Side-chain replacements in a minibinder designed against thioredoxin

The target was thioredoxin from Eubacteriales: MVLCPNHRLCPRFGVSYPQQNKQTLKGALNMAITTINQDNFEEKVTNAASPVLLDFWAAWCGPCTMLSPVVEELAQEHPEISFGKVNVDDVPELAQKYQISAIPTLLLFRDGKPVDMSIGVKSKEELEAFLK

The starting binder was: SSDLEMQRMMREISEEFLRRLEEGDYDDQEAALEVFEEVLRERGGDDLPEHQAKFAFLMTFRQYLLRKQ

Backbone model:
Amino acid sequence: MVLCPNHRLCPRFGVSYPQQNKQTLKGALNMAITTINQDNFEEKVTNAASPVLLDFWAAWCGPCTMLSPVVEELAQEHPEISFGKVNVDDVPELAQKYQISAIPTLLLFRDGKPVDMSIGVKSKEELEAFLK
Amino acid sequence: SSDLEMQRMMREISEEFLRRLEEGDYDDQEAALEVFEEVLRERGGDDLPEHQAKFAFLMTFRQYLLRKQ
């Protein structure tokens, strides 16, 4: 008799799930990046006092995953900018509103209005120039 | 550059796709995907990265379905 009802799946699928994995710690270090949806868009973007950078992304988008660490570094280094992310599967209405035609796309807001757009994966140096 | 060119291509593909969806009154995702693939071939979209093609398809088809309601 095996120790679990499904001996091929039982012992391994829960091990890296614990609350103390690297993903949890990284999320805590990046508390400055806000998940944006229709409920908080006005407060976090439209009425923001500081510039806002929105990252439009999807979970199935490999290049979006490549860009994410670079945006996280920028968020840590630029407290003068508010960083948010918009999952286009969860909030397609925002992607449609701003006519996002490709992902990943970074949309820069100043005074509640979009002022610039960066499409595709960029280096940290390229994004620093974009933010100036 | 290439970013502006890709954005323009993606927009043109999405606009033509939406036009055909509305003309054909499609309500089935598989049929809609066949139409989308035809538009890609006609407009040189076969060279687009897969995630960009998927994005264009999903966003445009979702827009179309909302308009039908």
């Amino acid at each position: 008799m095996v120790l679990c009802p499904n001996h091929r799946l039982c012992p391994r699928f829960g091990v890296s799930y614990p609350q103390q994995n690297k993903q949890t710690l990284k999320g805590a270090l990046n508390m400055a990046i806000t998940t944006i949806n229709q409920d908080n868009f006005e407060e976090k973007v439209t009425n923001a006092a500081s510039p806002v950078l929105l990252d439009f992304w999807a979970a199935w988008c490999g290049p979006c995953t490549m860009l994410s660490p670079v945006v996280e570094e920028l968020a840590q280094e630029h407290p003068e900018i508010s960083f948010g992310k918009v999952n286009v599967d969860d909030v397609p209405e925002l992607a449609q509103k701003y006519q996002i035609s490709a992902i990943p796309t970074l949309l820069l807001f100043r005074d509640g209005k979009p002022v610039d757009m960066s499409i595709g994966v960029k280096s940290k140096e390229e994004l620093e120039a974009f933010l100036k | 550059s290439s970013d502006l060119e890709m954005q323009r291509m993606m927009r043109e593909i999405s606009e033509e796709f939406l036009r055909r969806l509305e003309e054909g009154d499609y309500d089935d995702q598989e049929a809609a995907l066949e139409v989308f693939e035809e538009v890609l071939r006609e407009r040189g979209g076969d060279d687009l990265p897969e995630h960009q093609a998927k994005f264009a398809f999903l966003m445009t088809f979702r827009q179309y379905l909302l308009r039908k309601q």

All structures and binding effects described here came from computation, and none was measured.

The first candidate carried Arg11Gln in binder helix 1, where the arginine had no lasting contact with the target. Engineered into the starting design, which served as the reference, the replacement was predicted to preserve binding. The glutamine made no lasting contact either, which probably explained the tolerance, and it was not retained.

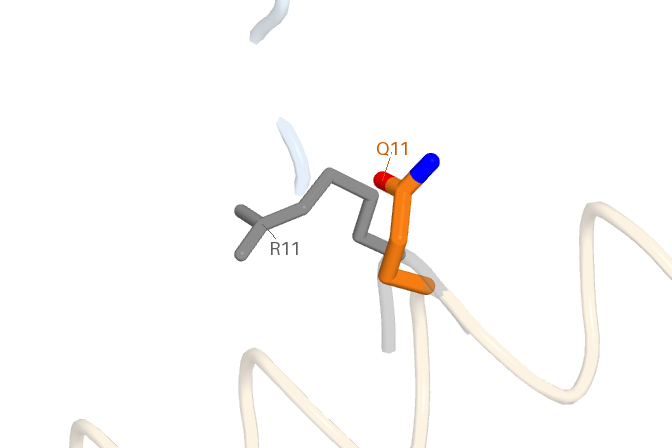
Arg11Gln, with the old side chain gray and the new one orange; no target residue, blue in these close-ups, is near enough to appear. Dashes in these pictures mark polar contacts in a single prediction; the discussion ignores those that don't recur across predictions.

The second candidate combined Gln7Asn in helix 1 with Lys54Arg in helix 3. Gln7 had rested against target Ile119, and Lys54 against target Trp60. Applied to the reference, the pair disfavored binding in the model and was discarded. Both new residues kept the same partners, so the contacts did not explain the decline.

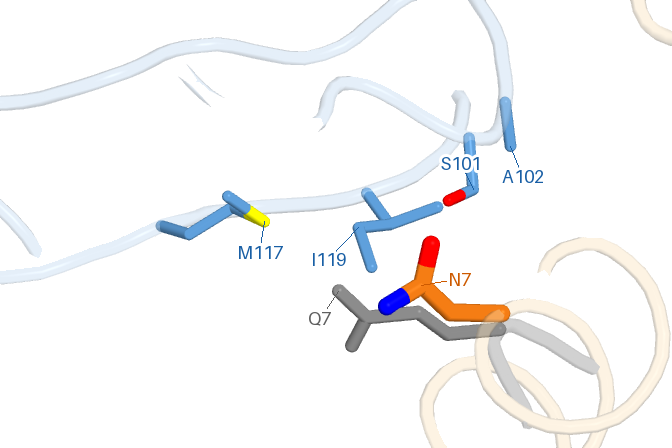
Gln7Asn beside target Ser101, Ala102, Met117 and Ile119.

Next came Asp3Asn and Leu58Tyr. In helix 1, Asp3 had formed a salt bridge with target Lys122, while Leu58 in helix 3 had lain against target Trp60. Predicted binding after these replacements was greatly reduced, and the reference stood. The binder could no longer be placed reliably. The lost charge or the bulkier ring at position 58 might have been responsible, but the two were not separated.

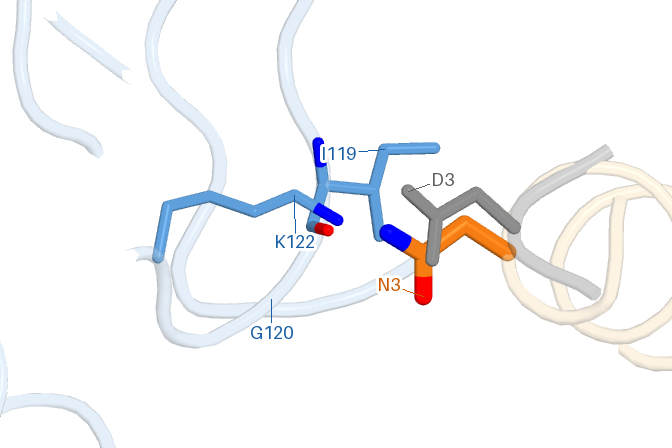
Asp3Asn, laid onto the reference pose, with target Ile119, Gly120 and Lys122.

Gln52Tyr and Leu58Ala both altered helix 3. Gln52 had touched target Ala102 and hydrogen-bonded to the backbone of target Ile103, and Leu58 had contacted target Trp60. When the binder took on both, its expected engagement was impaired, and neither was kept. Tyr52 still met Ala102 but lacked the hydrogen bond, while Ala58 did not reach the target. Binder Asp3 gained a backbone partner in target Ile119, but binder His51 and Arg62 lost target Cys61 and Asp89, respectively. Either the missing amide or the lost hydrophobic bulk could have contributed.

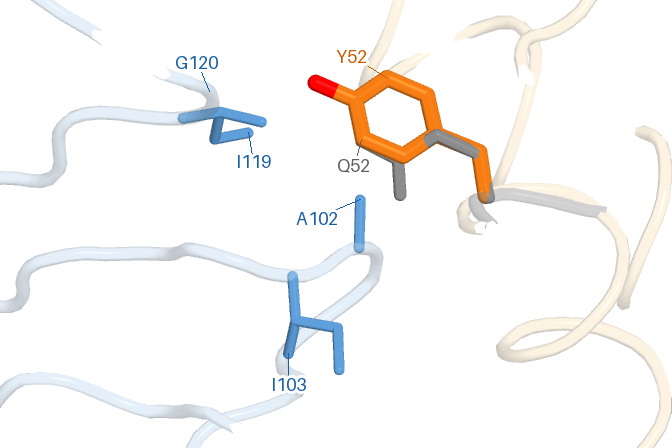
Gln52Tyr, with the old binder laid onto the new pose, near target Ala102, Ile103, Ile119 and Gly120.

The fifth candidate paired Gln7Tyr with Met59Thr. Gln7 had contacted target Ile119, and Met59 in helix 3 had covered target Pro92 and Gln96. Relative to the reference, the pair left the predicted association about the same and was not adopted. In a shifted pose, Tyr7 hydrogen-bonded to the backbone of target Gln99 and Ser101 and lay across Ser101, Ala102, Met117 and Ile119, whereas Thr59 only grazed Gln96. A gain at one position may have offset a loss at the other.

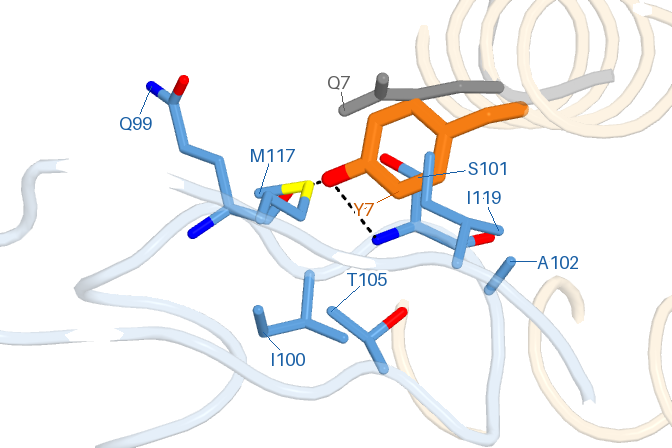
Gln7Tyr among target Gln99, Ile100, Ser101, Ala102, Met117 and Ile119.

Phe55Asn replaced a helix 3 ring that had nestled among target Trp60, Val88, Ile100, Ser101, Ala102 and Ile103. Introduced into the reference, it was predicted to loosen binding severely and was rejected. No dependable pose emerged. A small polar amide was presumably unable to fill this largely hydrophobic site.

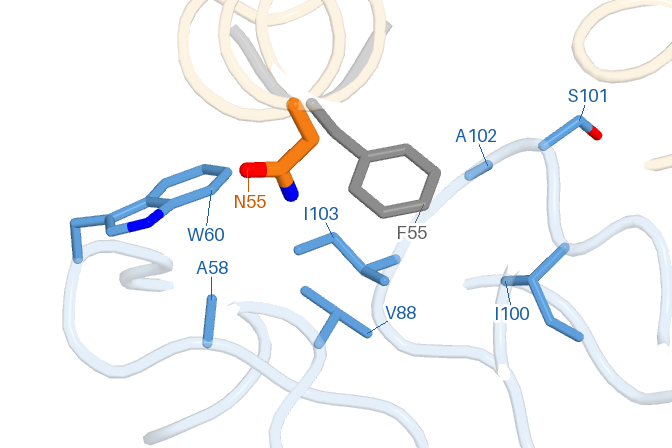
Phe55Asn, laid onto the reference pose, with target Trp60, Val88 and Ile100 through Ile103.

Met10Leu was then tested with Arg11Gln. In helix 1, Met10 had touched target Ser101, while Arg11 had no stable partner. Together they favored binding in the model, and this candidate became the reference. Leu10 contacted both Ser101 and Ala102 of the target, and Gln11 brushed Gln99 and Ser101. Because Arg11Gln alone had been neutral, the leucine was the likelier source of the gain, perhaps because its branched, less flexible side chain sat more snugly on this loop.

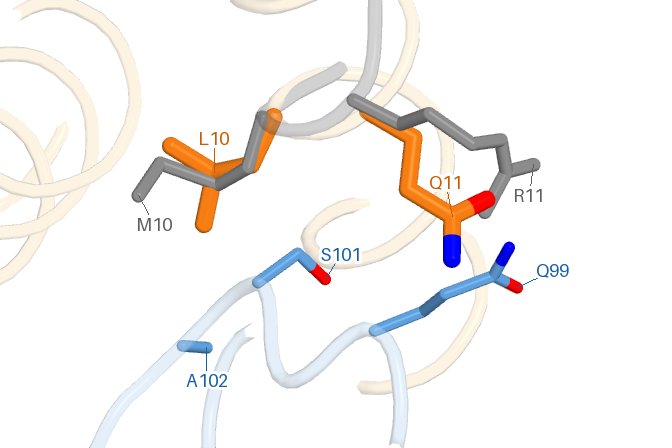
Met10Leu and Arg11Gln facing target Gln99, Ser101 and Ala102.

Asp3Val removed a carboxylate from a residue that now lay against target Ile119 as well as pairing with target Lys122. Computed binding was essentially unchanged, and the reference kept its aspartate. Val3 held on to Ile119 without the salt bridge. Binder Gln7 gained a hydrogen bond to target Ser101, while binder Leu10 lost Ser101 and Ala102. The charge at position 3 thus appeared dispensable in this pose.

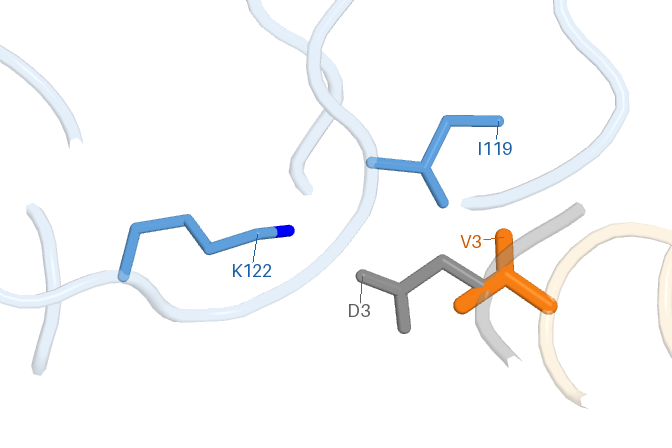
Asp3Val next to target Ile119 and Lys122.

The ninth candidate carried Gln7Asn alone, shortening the side chain that rested on target Ile119. With this replacement, predicted engagement was enhanced, and the candidate became the reference. Asn7 still touched Ile119, so the contact itself offered no explanation, although the pose shifted and the shorter amide may have allowed a better seating. The contrast with the second candidate suggested that its effect depended on the rest of the binder.

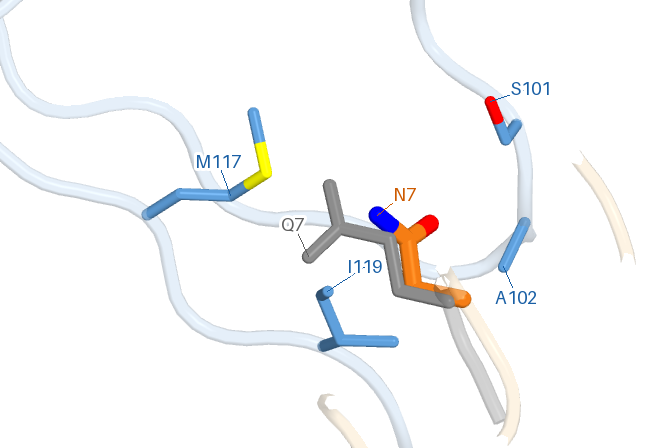
Gln7Asn with target Ser101, Ala102, Met117 and Ile119.

Lys54Arg was next combined with Ala56Leu in helix 3. Lys54 had contacted target Trp60, and Ala56 had no persistent partner. Relative to the reference, the pair strengthened the modelled association, and both were carried forward. Arg54 met target Phe13 as well as Trp60, and Leu56 reached target Ser101. A guanidinium group can lie flat against aromatic rings and leucine extends farther than alanine, so either might have helped.

The pose also moved. Binder Asp3 added contact with target Ser118 and a hydrogen bond to the Ile119 backbone, and binder Leu4 met target Met117. In exchange, binder Asn7, Met59 and Arg62 gave up target Ile119, Gln96 and Asp89, respectively.

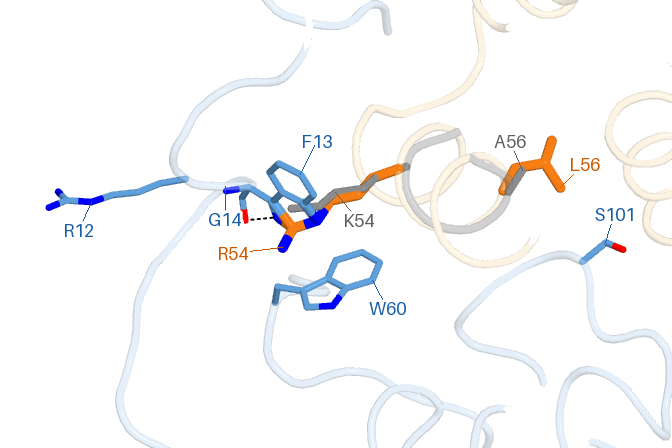
Lys54Arg and Ala56Leu, with the old binder laid onto the new pose, near target Arg12, Phe13, Trp60 and Ser101.

The eleventh candidate joined Asp3Leu to Leu33Asp. Asp3 had engaged target Ser118, Ile119 and Lys122, and Leu33 in helix 2 had leaned on target Arg8 and Leu9. Built into the reference, the replacements were predicted to loosen binding sharply and were dropped. Neither new residue held a contact. As the pose shifted, binder Leu4, Met6 and Asn7 also lost contacts, although binder Phe55 regained target Trp60 and binder Arg62 its salt bridge. Removing polar bonds at one site and placing a charge at a hydrophobic contact were both plausible causes.

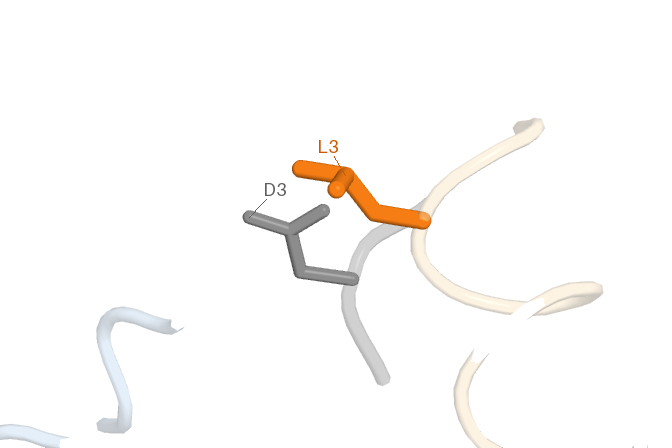
Asp3Leu, with the old binder laid onto the new pose and no target residue close enough to be drawn.

Asp3Leu was also paired with Glu34Tyr. Asp3 had the same partners as before, while Glu34 in helix 2 had only skimmed target Arg8. This combination strongly disfavored predicted binding, leaving the reference in place. Leu3 kept only target Ile119, and Tyr34 found no stable partner. The pose shifted, and despite some new contacts, binder Leu4, Met6 and Asn7 suffered the same losses as before. The recurrence pointed toward Asp3Leu, which could form neither of the aspartate's side-chain bonds, but it was never tested alone.

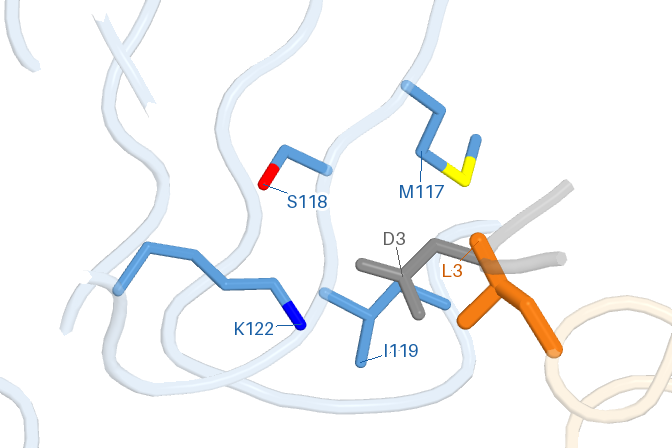
Asp3Leu beside target Met117, Ser118, Ile119 and Lys122.

Leu10Gln and Gln11Tyr changed adjacent helix 1 residues. Leu10 had covered target Ser101 and Ala102, and Gln11 had touched target Gln99. Expected binding afterward was much reduced, and the pair was set aside. The model gave no trustworthy placement. Glutamine may have been too polar for the leucine's site, or tyrosine too large for its own.

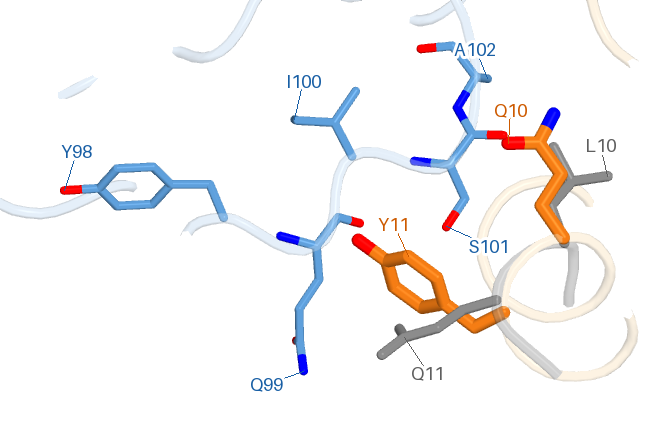
Leu10Gln and Gln11Tyr, laid onto the reference pose, along target Tyr98 through Ala102.

Gln52Ala truncated a helix 3 residue that had touched target Ala102 and hydrogen-bonded to the backbone of target Ser101 and Ile103. Once the binder took on this replacement, its predicted engagement was badly impaired, so the glutamine stayed. Ala52 made no lasting contact and the pose moved, bringing binder Asn7 to target Ile119 and binder Phe55 to target Trp60. The amide, able both to donate and to accept hydrogen bonds, probably anchored the helix to the target's exposed backbone.

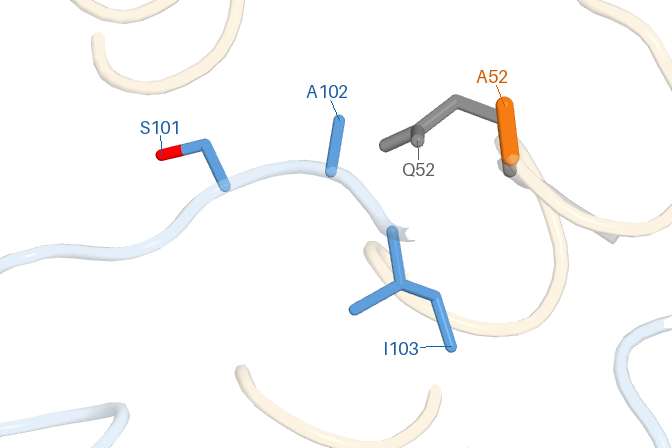
Gln52Ala opposite target Ser101, Ala102 and Ile103.

Asp3Gln exchanged the acid that engaged target Ser118, Ile119 and Lys122 for a longer, neutral amide. Relative to the reference, it weakened the computed association and was not kept. Gln3 preserved the packing and the hydrogen bond to the Ile119 backbone and added target Met117, but the salt bridge disappeared, as did the contact of binder Gln63 with target Gln96. The charge seemed to matter in this pose, although valine had been tolerated in an earlier one.

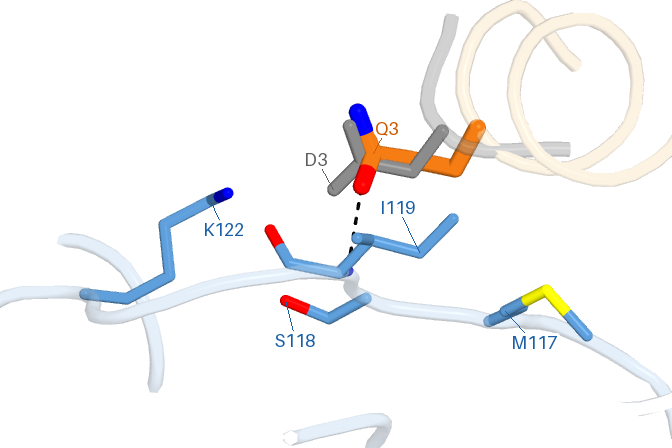
Asp3Gln with target Met117, Ser118, Ile119 and Lys122.

Phe55Leu placed a smaller hydrophobic residue where the helix 3 ring had contacted target Val88 and Ile100 through Ile103. Engineered into the reference, it was predicted to loosen binding greatly and was rejected. In the displaced pose, Leu55 lay against target Trp60 and Pro63 instead. Binder Met59 moved onto target Ile100 and Ser101, while binder Asn7 and Leu10 lost their packing on Ser101. Taken with Phe55Asn, this suggested that the site needed the ring's size and shape as well as its hydrophobicity.

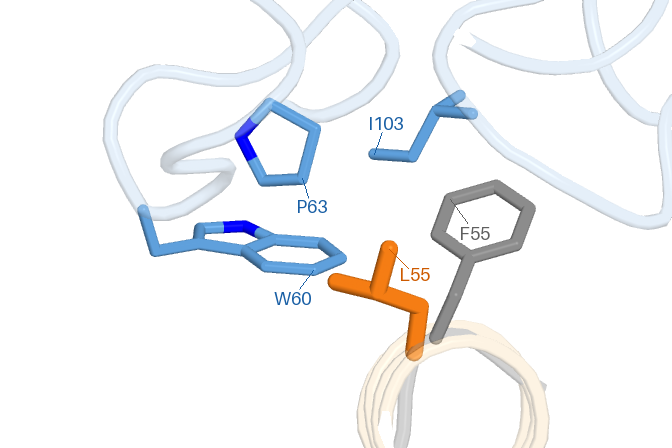
Phe55Leu, with the old binder laid onto the new pose, near target Trp60, Pro63 and Ile103.

The best design overall was the tenth candidate, which carried Gln7Asn, Met10Leu, Arg11Gln, Lys54Arg and Ala56Leu. It had a confidently modelled interface and far better predicted binding than the start.

Its sequence was: SSDLEMNRMLQEISEEFLRRLEEGDYDDQEAALEVFEEVLRERGGDDLPEHQARFLFLMTFRQYLLRKQ

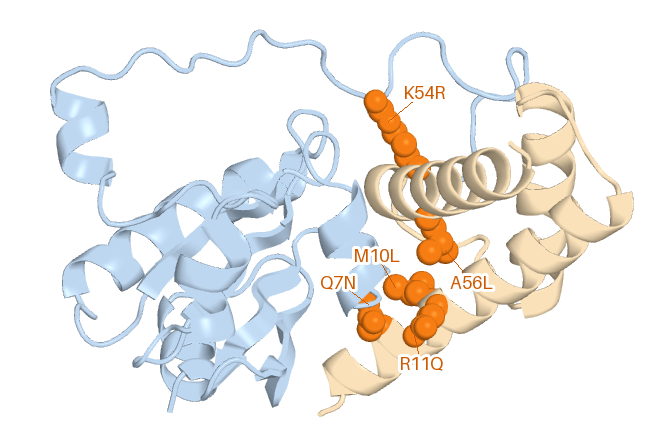
The final complex, with the target pale blue, the binder pale orange and the side chains that differ from the start as orange spheres.

The predictions favored a binder centered on the target loop from Gln99 to Ile103. Single replacements supported an aromatic ring at binder position 55, filling the site between that loop and target Val88, and a glutamine at position 52, bonding to the loop's backbone. They also supported a short amide at position 7, depending on context, and, in the final pose, an aspartate at position 3 to engage target Ile119 and Lys122.

Evidence from paired replacements favored leucine at binder position 10 against target Ser101 and Ala102, and arginine at 54 together with leucine at 56, reaching target Phe13, Trp60 and Ser101. Binder Leu33 and Leu58 were replaced only alongside other residues, but the predictions favored leaving both in place. The changes to avoid were a smaller residue at 55, loss of the amide at 52, loss of the charge at 3 in the final pose and, less certainly, polar residues at 10 and 33.